The target is a bacterial protein containing a HicB-like antitoxin domain.

Target sequence: MNENYIYPIKIKKEEGVFLITFPDFPEQMTEAEEESGVIRSAQEVLALCIIENEEQGIENPEPSMESALELEKGEKIVYVHVWMPYFRTITKEIYVKKTLTIPQRLDLLAKEKNINFSAVLVNGLKQELGLIDVQQQALDLARELRQELERFRTVREAFEKDRNTD

Starting nanobody, numbered sequentially: QVQLVESGGGLVQAGGTLKLSCAASGSISSFNAMAWYRQAPGKQRELVASISILNSTDYADSVKGRFTISKDNAENTLYLRMNSLKPEDTAVYYCKARASLGGRSYPYWGQGTQVTVSS

In silico complex, binder last:
Amino acid sequence: MNENYIYPIKIKKEEGVFLITFPDFPEQMTEAEEESGVIRSAQEVLALCIIENEEQGIENPEPSMESALELEKGEKIVYVHVWMPYFRTITKEIYVKKTLTIPQRLDLLAKEKNINFSAVLVNGLKQELGLIDVQQQALDLARELRQELERFRTVREAFEKDRNTD
Amino acid sequence: QVQLVESGGGLVQAGGTLKLSCAASGSISSFNAMAWYRQAPGKQRELVASISILNSTDYADSVKGRFTISKDNAENTLYLRMNSLKPEDTAVYYCKARASLGGRSYPYWGQGTQVTVSS
């Protein structure tokens, strides 16, 4: 099982998106809404192709050399590195049950807003582990959690003041 | 043929919350990437948020920290949760997806759902 791959991709801006094609996986294509998303979108498709080949017992192709590639007008070539341990982890995500205790007020508020508890936990753990950039979901949830922690800190400080005056 | 149907829009007070949904229907084998766009009266349609195949997300600066894009692959549904809504968020919100058909990638747009945020 190889852990590192490098493949060329072709990029073309068309109708406000970046179209991405894969010379070594020619049936595949994807897109990114902004240029900043091109590399990650390409890595995701490459990783899925590599995993599928591993599961089928098929060897992955040798990366095409730039000299063997034909470019259409407006196409650019980029070589993309894929680190497979990360992508094997996120594609093999098996949900496990975790029994947790949270403050009742948080539970009631979250249920009223139809918050997905599992999604919040997963995103929070990804942030703490440094696996990917913080998502906007995590920022919203962190703000709500910070507000509840502020309430608990105020209550704890009141109890600590009362205990210390004894 | 792919159809995208948005729902969950409406009138809400500033500071409020809405959750938009976009359900895909029809014959579709996969989504490559999905996004939410919005268009205010007299303005160009703008990208609000996008989500990749493996859930990598991007947001417009104006909505970072307030909006959350997500999807449910089993239900083939895209979501946008909008917190701390402002009058400037008033717009028609559109779901966009790209799907492969006949070896080409085609954009599909929903009909839009109106979001109105009052002061």

All structures and binding effects here are computed predictions, not experimental measurements.

## Step 1: Arginines in CDR2 and CDR3

The binder's Ser56, Ser100, Leu101 and Gly102 all change to Arg. Ser56 grazes the target's Arg40 and Glu44, Ser100 grazes its Met29, and the others make no lasting contact.

By the model, this variant is more likely to bind, and it becomes the parent for further swaps. In a shifted pose, Arg56 forms a salt bridge with target Glu44, hydrogen-bonds to Ser41 and the Gly37 backbone, and lies against Arg40. Arg100 meets target Glu27, while Arg101 and Arg102 stay free. Positive charge probably suits this glutamate-rich surface, though no single swap can be credited.

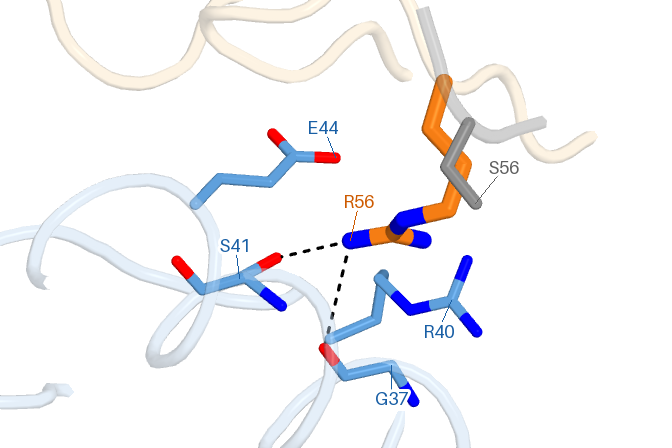
Ser56 to Arg near target Gly37, Arg40, Ser41 and Glu44, with the old side chain gray, the new one orange and the target's residues blue. Dashes in these pictures mark polar contacts in a single prediction; the discussion ignores those that don't recur across predictions.

## Step 2: Leu54 to Phe

Leu54 in CDR2 rests against the target's Glu44, Leu48, Phe87, Ile90, Thr91 and Ile94, and its backbone hydrogen-bonds to Glu44.

With Phe, the design is predicted to be less likely to bind, so Leu stays. The backbone bond survives, but the ring misses target Leu48 and Ile94, suggesting a poorer fit to this largely hydrophobic patch.

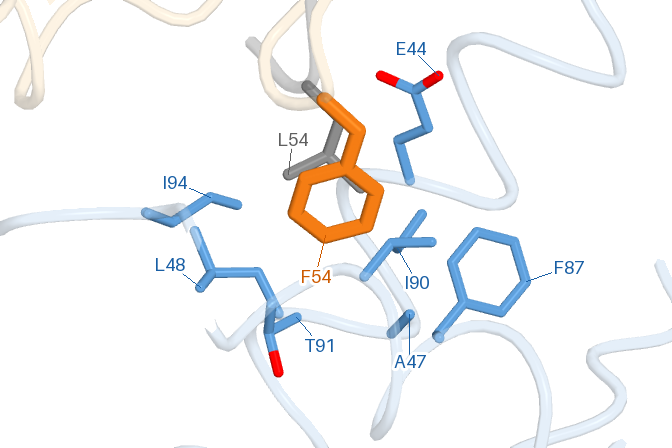
Leu54 to Phe among target residues including Glu44, Leu48, Phe87 and Ile94.

## Step 3: Ser52 to Gly

Ser52 in CDR2 hydrogen-bonds to the target's Glu44.

The model finds the Gly variant far less likely to bind, and the parent stands. There is no reliable placement to inspect, but glycine may make the loop too flexible.

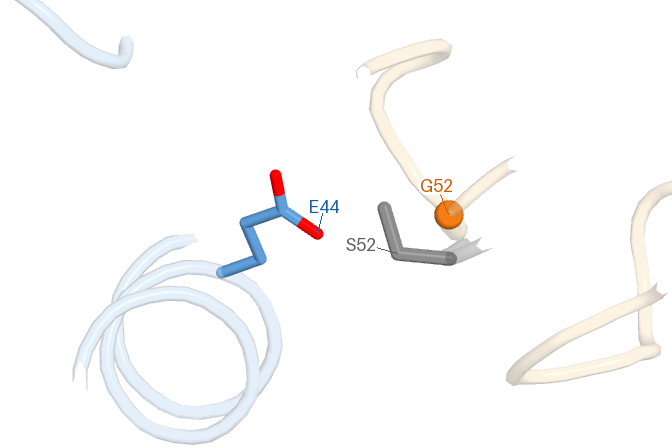
Ser52 to Gly beside target Glu44.

## Step 4: Swaps across the CDRs

This step combines Asn32 to Thr, Leu54 to Val, Arg98 to Ser and Arg100 to Lys. Asn32 hydrogen-bonds to target Met29 and Thr30, and Leu54 occupies the hydrophobic patch. Arg98 forms a salt bridge with target Glu31, while Arg100 touches target Glu27.

Binding becomes far less likely by the model, and the swaps are dropped. The variant cannot be placed with confidence. Removing Arg98's charge could contribute, but the effects are inseparable.

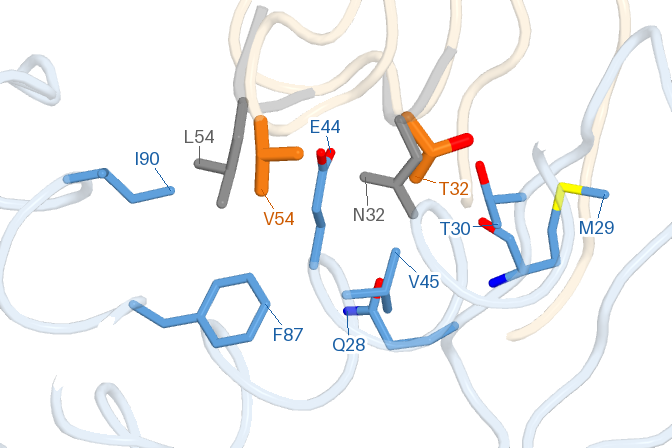
Leu54 to Val and Asn32 to Thr, laid onto the parent's pose, near target Met29, Thr30, Glu44 and Phe87.

## Step 5: Ala33 to Arg

The binder's Ala33, in CDR1, only brushes the target's Thr30 and Glu31.

Arg makes the design more likely to bind, by the model, and is carried forward. It lies along target Glu31 and forms a salt bridge with target Glu33, which trades a hydrogen bond from binder Tyr37 for one from Ser50. Reaching that carboxylate plausibly outweighs the accompanying loss of binder Leu54's backbone bond.

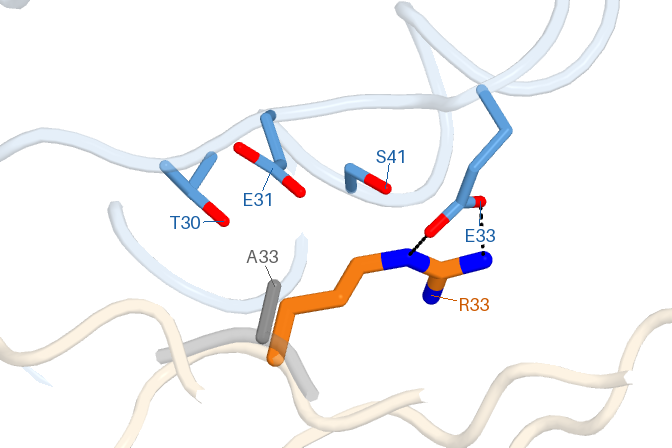
Ala33 to Arg near target Thr30, Glu31, Glu33 and Ser41.

## Step 6: Restoring starting residues

The swaps are Arg33 to Ala, Arg56 to Ser, Arg101 to Leu and Arg102 to Gly. Arg33 and Arg56 pair with target Glu33 and Glu44, respectively, while the others have no steady partner.

This combination is far less likely to bind in the model, so the arginines remain. The pose moves and both salt bridges vanish, a likely cause, although overall charge falls too.

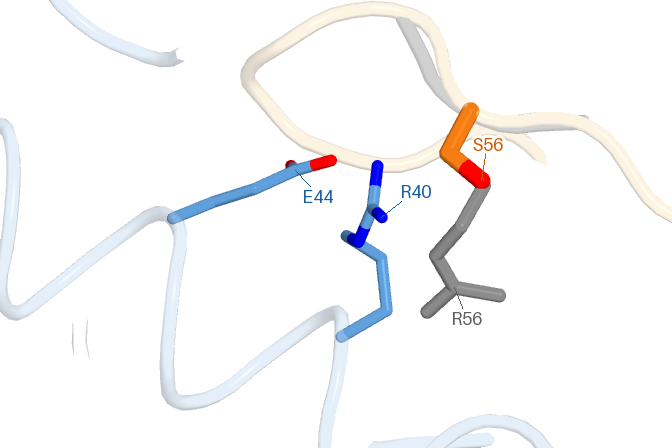
Arg56 to Ser near target Arg40 and Glu44, with the parent laid onto the new pose.

## Step 7: Ser52 to Tyr

The parent's Ser52 still hydrogen-bonds to target Glu44.

Predicted binding is essentially unchanged with Tyr, and Ser is kept. The ring skims target Glu31, Ala32, Glu33, Ser41 and Glu44 without that bond. As the pose shifts, binder Arg33 gains a salt bridge to target Glu31, which may compensate.

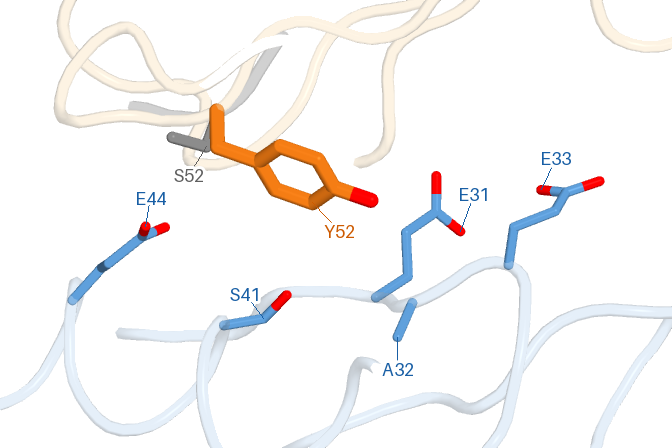
Ser52 to Tyr near target Glu31, Glu33 and Glu44, with the parent laid onto the new pose.

## Step 8: Arg100 to Tyr

Arg100 in CDR3 now makes only glancing contact with the target's Glu27 and Gln28.

The model rates the Tyr variant more likely to bind, making it the new parent. The ring settles against target Glu27 and Met29, while the shifted binder loses Leu54's contacts with target Ile90 and Thr91. An aromatic face appears to serve this target loop better than a loosely held charge.

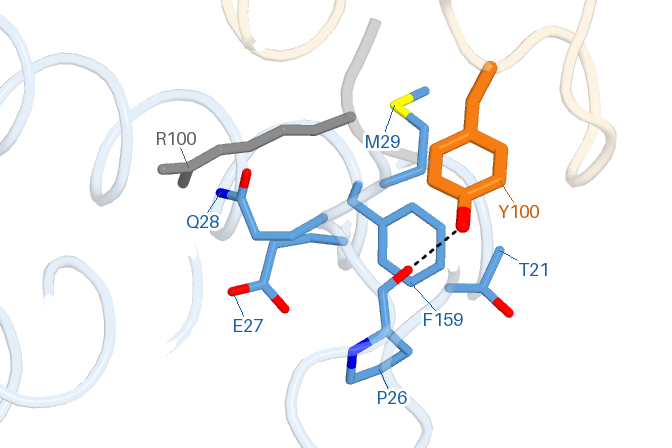
Arg100 to Tyr near target Glu27, Gln28 and Met29, with the earlier binder laid onto the new pose.

## Step 9: Positions 33, 52, 54 and 100

Arg33 to Ala, Ser52 to Thr, Leu54 to Phe and Tyr100 to Ser come together. Arg33 pairs with target Glu33, and Ser52 bonds to target Glu44. Leu54 touches the target's Glu44 and Phe87, and Tyr100 covers its Glu27 and Met29.

The result is far less likely to bind, by the model, and is set aside. In an altered pose, Thr52 keeps the hydrogen bond and Phe54 gains hydrophobic contact, but Ala33 and Ser100 scarcely reach the target. Those losses probably dominate.

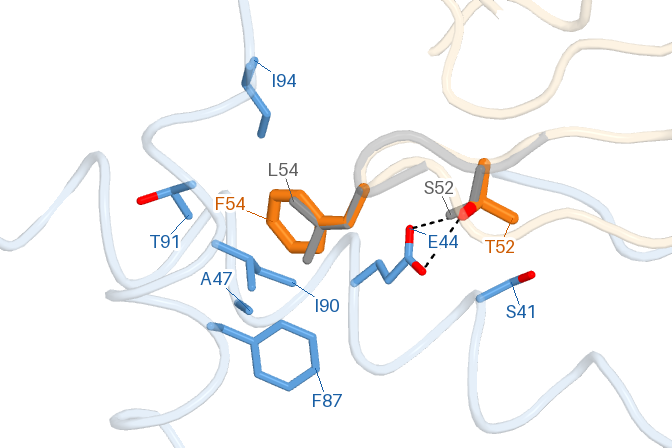
Leu54 to Phe and Ser52 to Thr near target Glu44, Phe87 and Ile90, with the parent laid onto the new pose.

## Step 10: Arg33 to Ala

This time only binder Arg33 changes, the residue lying along target Glu31 and pairing with target Glu33.

That alone leaves the design far less likely to bind in the model, so Arg stays. Ala hardly reaches target Glu31, and the pose shifts. Binder Lys96 picks up a salt bridge to target Glu33 without rescuing the design, suggesting that the position of the charge matters.

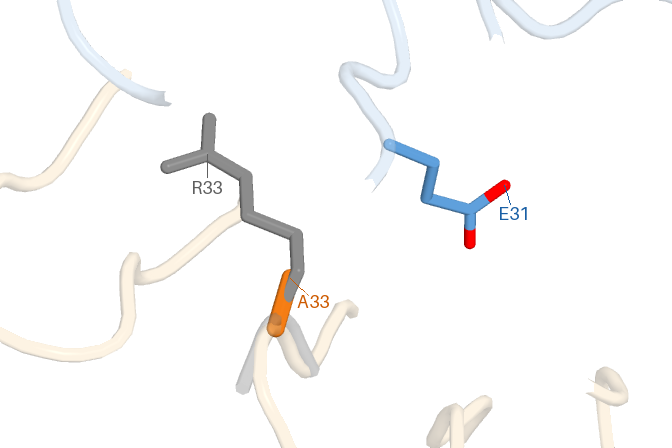
Arg33 to Ala beside target Glu31, with the parent laid onto the new pose.

## Step 11: Ser52 to Tyr, alongside Tyr100

Ser52, bonded to target Glu44, is swapped again in the current parent.

By the model, binding is about as likely as before, and the parent is retained. Tyr again makes only light contact, while binder Arg33 gains a salt bridge to target Glu31. The serine's hydrogen bond thus looks replaceable.

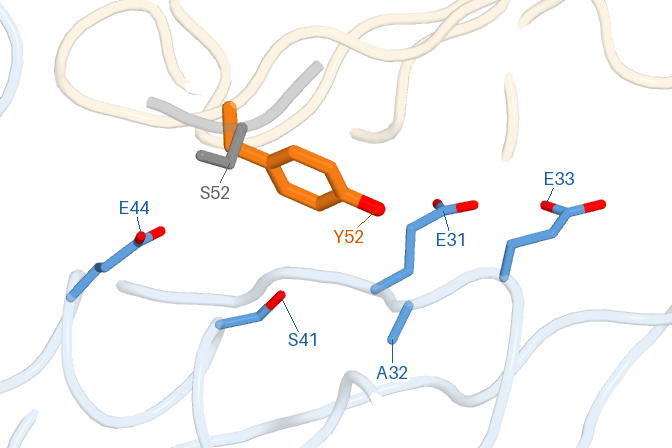
Ser52 to Tyr near target Glu31, Ala32, Glu33, Ser41 and Glu44.

## Step 12: Aromatics and a valine

The swaps are Ile53 to Val and Thr57 to Trp in CDR2, with Arg98 to Tyr and Arg102 to Trp in CDR3. Ile53 touches target Leu48, and Arg98 contacts the target's Leu19 and pairs with its Glu31. The others lack steady contacts.

The model judges this variant far less likely to bind, and it is not kept. Val53 retains its contact, Tyr98 offers target Glu31 a hydrogen bond in place of a salt bridge, and neither Trp engages. Binder Arg33 also loses its salt bridge as the pose moves, so poorer charge pairing is a plausible cause.

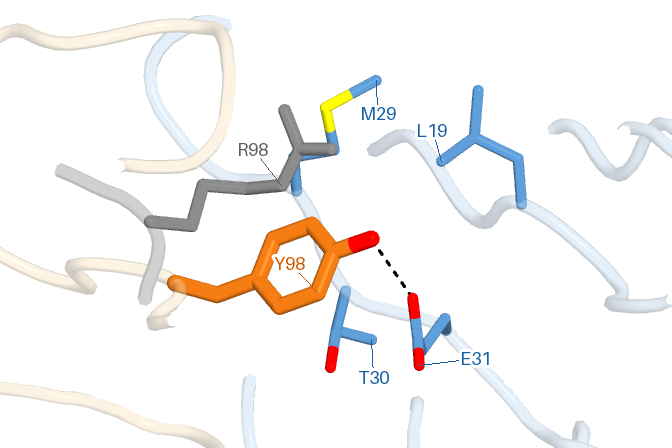
Arg98 to Tyr near target Leu19, Met29, Thr30 and Glu31, with the parent laid onto the new pose.

## Step 13: Ser105 to Ile

Ser105 in CDR3 sits just within reach of the target's Leu19 and Met29.

With Ile, predicted binding is far less likely, and Ser remains. No dependable pose emerges, so crowding by the branched side chain is only a guess.

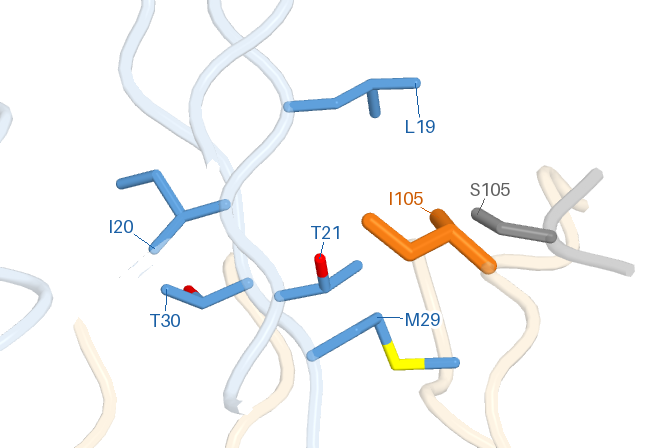
Ser105 to Ile, laid onto the parent's pose, near target Leu19, Thr21 and Met29.

## Step 14: Leu54 to Lys

The binder's Leu54 leans on target Glu44 and Phe87.

Lys makes the design far less likely to bind, by the model, and is discarded. Its placement is uncertain, but a charge beside the hydrophobic patch may cost more than pairing with target Glu44 could repay.

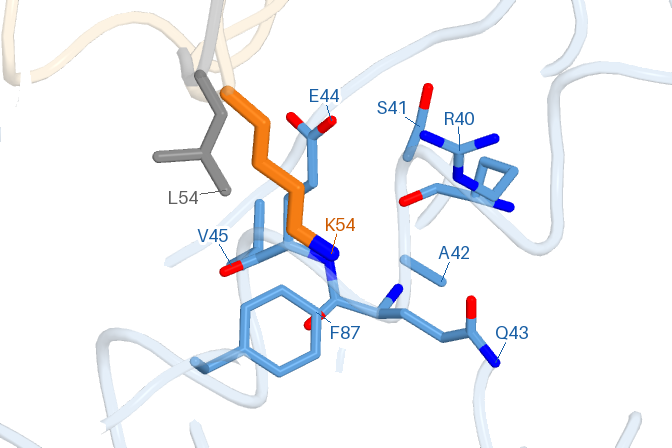
Leu54 to Lys, laid onto the parent's pose, near target Arg40, Glu44 and Phe87.

## Step 15: Pro107 to Tyr

Pro107 in CDR3 has only faint contact with the target's Glu15.

The Tyr variant comes out far less likely to bind in the model, so Pro stays. Without a trustworthy pose, contacts cannot explain this, though proline may help hold the loop's shape.

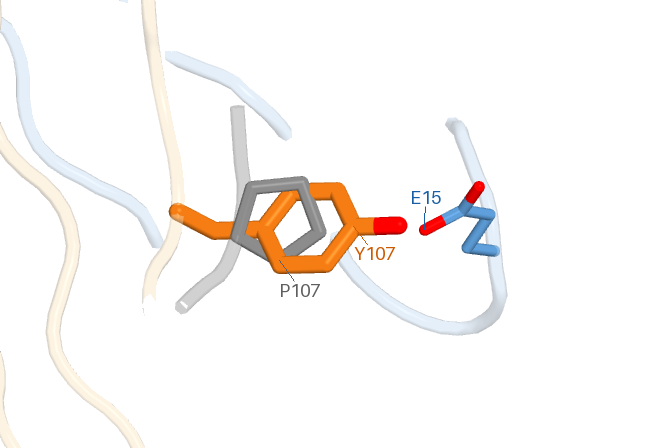
Pro107 to Tyr, laid onto the parent's pose, beside target Glu15.

## What this target wants

The best design is the parent from step 8, carrying Arg33, Arg56, Tyr100, Arg101 and Arg102. By the model, it is far more likely to bind than the start, and its interface is confidently predicted.

Final sequence: QVQLVESGGGLVQAGGTLKLSCAASGSISSFNRMAWYRQAPGKQRELVASISILNRTDYADSVKGRFTISKDNAENTLYLRMNSLKPEDTAVYYCKARAYRRGRSYPYWGQGTQVTVSS

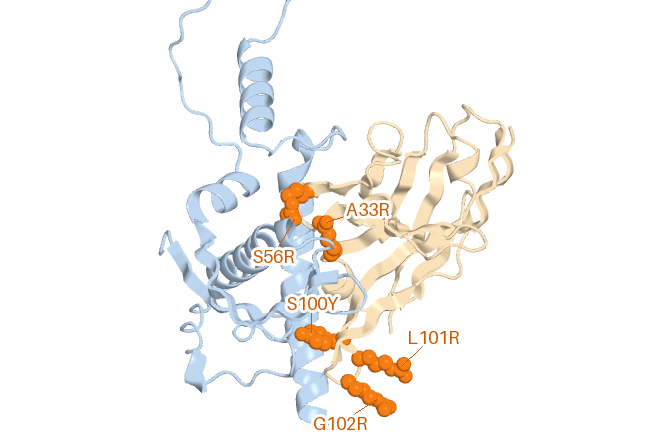
The final complex, with the target pale blue, the binder pale orange and side chains that differ from the start as orange spheres.

The predictions favor long, positive binder side chains that reach the target's glutamates: Arg33 for Glu33, Arg56 for Glu44, and Lys96 and Arg98 for Glu31. Of these, only Arg33 is tested alone. They also favor an aromatic Tyr100 against target Glu27 and Met29, and an aliphatic Leu54 by target Phe87. Binder Asn32, Ser50 and Ser52 supply hydrogen bonds, although position 52 tolerates Tyr.

On the binder, the predictions argue against stripping the interface arginines, putting Phe or Lys at 54 or Gly at 52, and introducing Ile at 105 or Tyr at 107, where light contact does not mean freedom to change.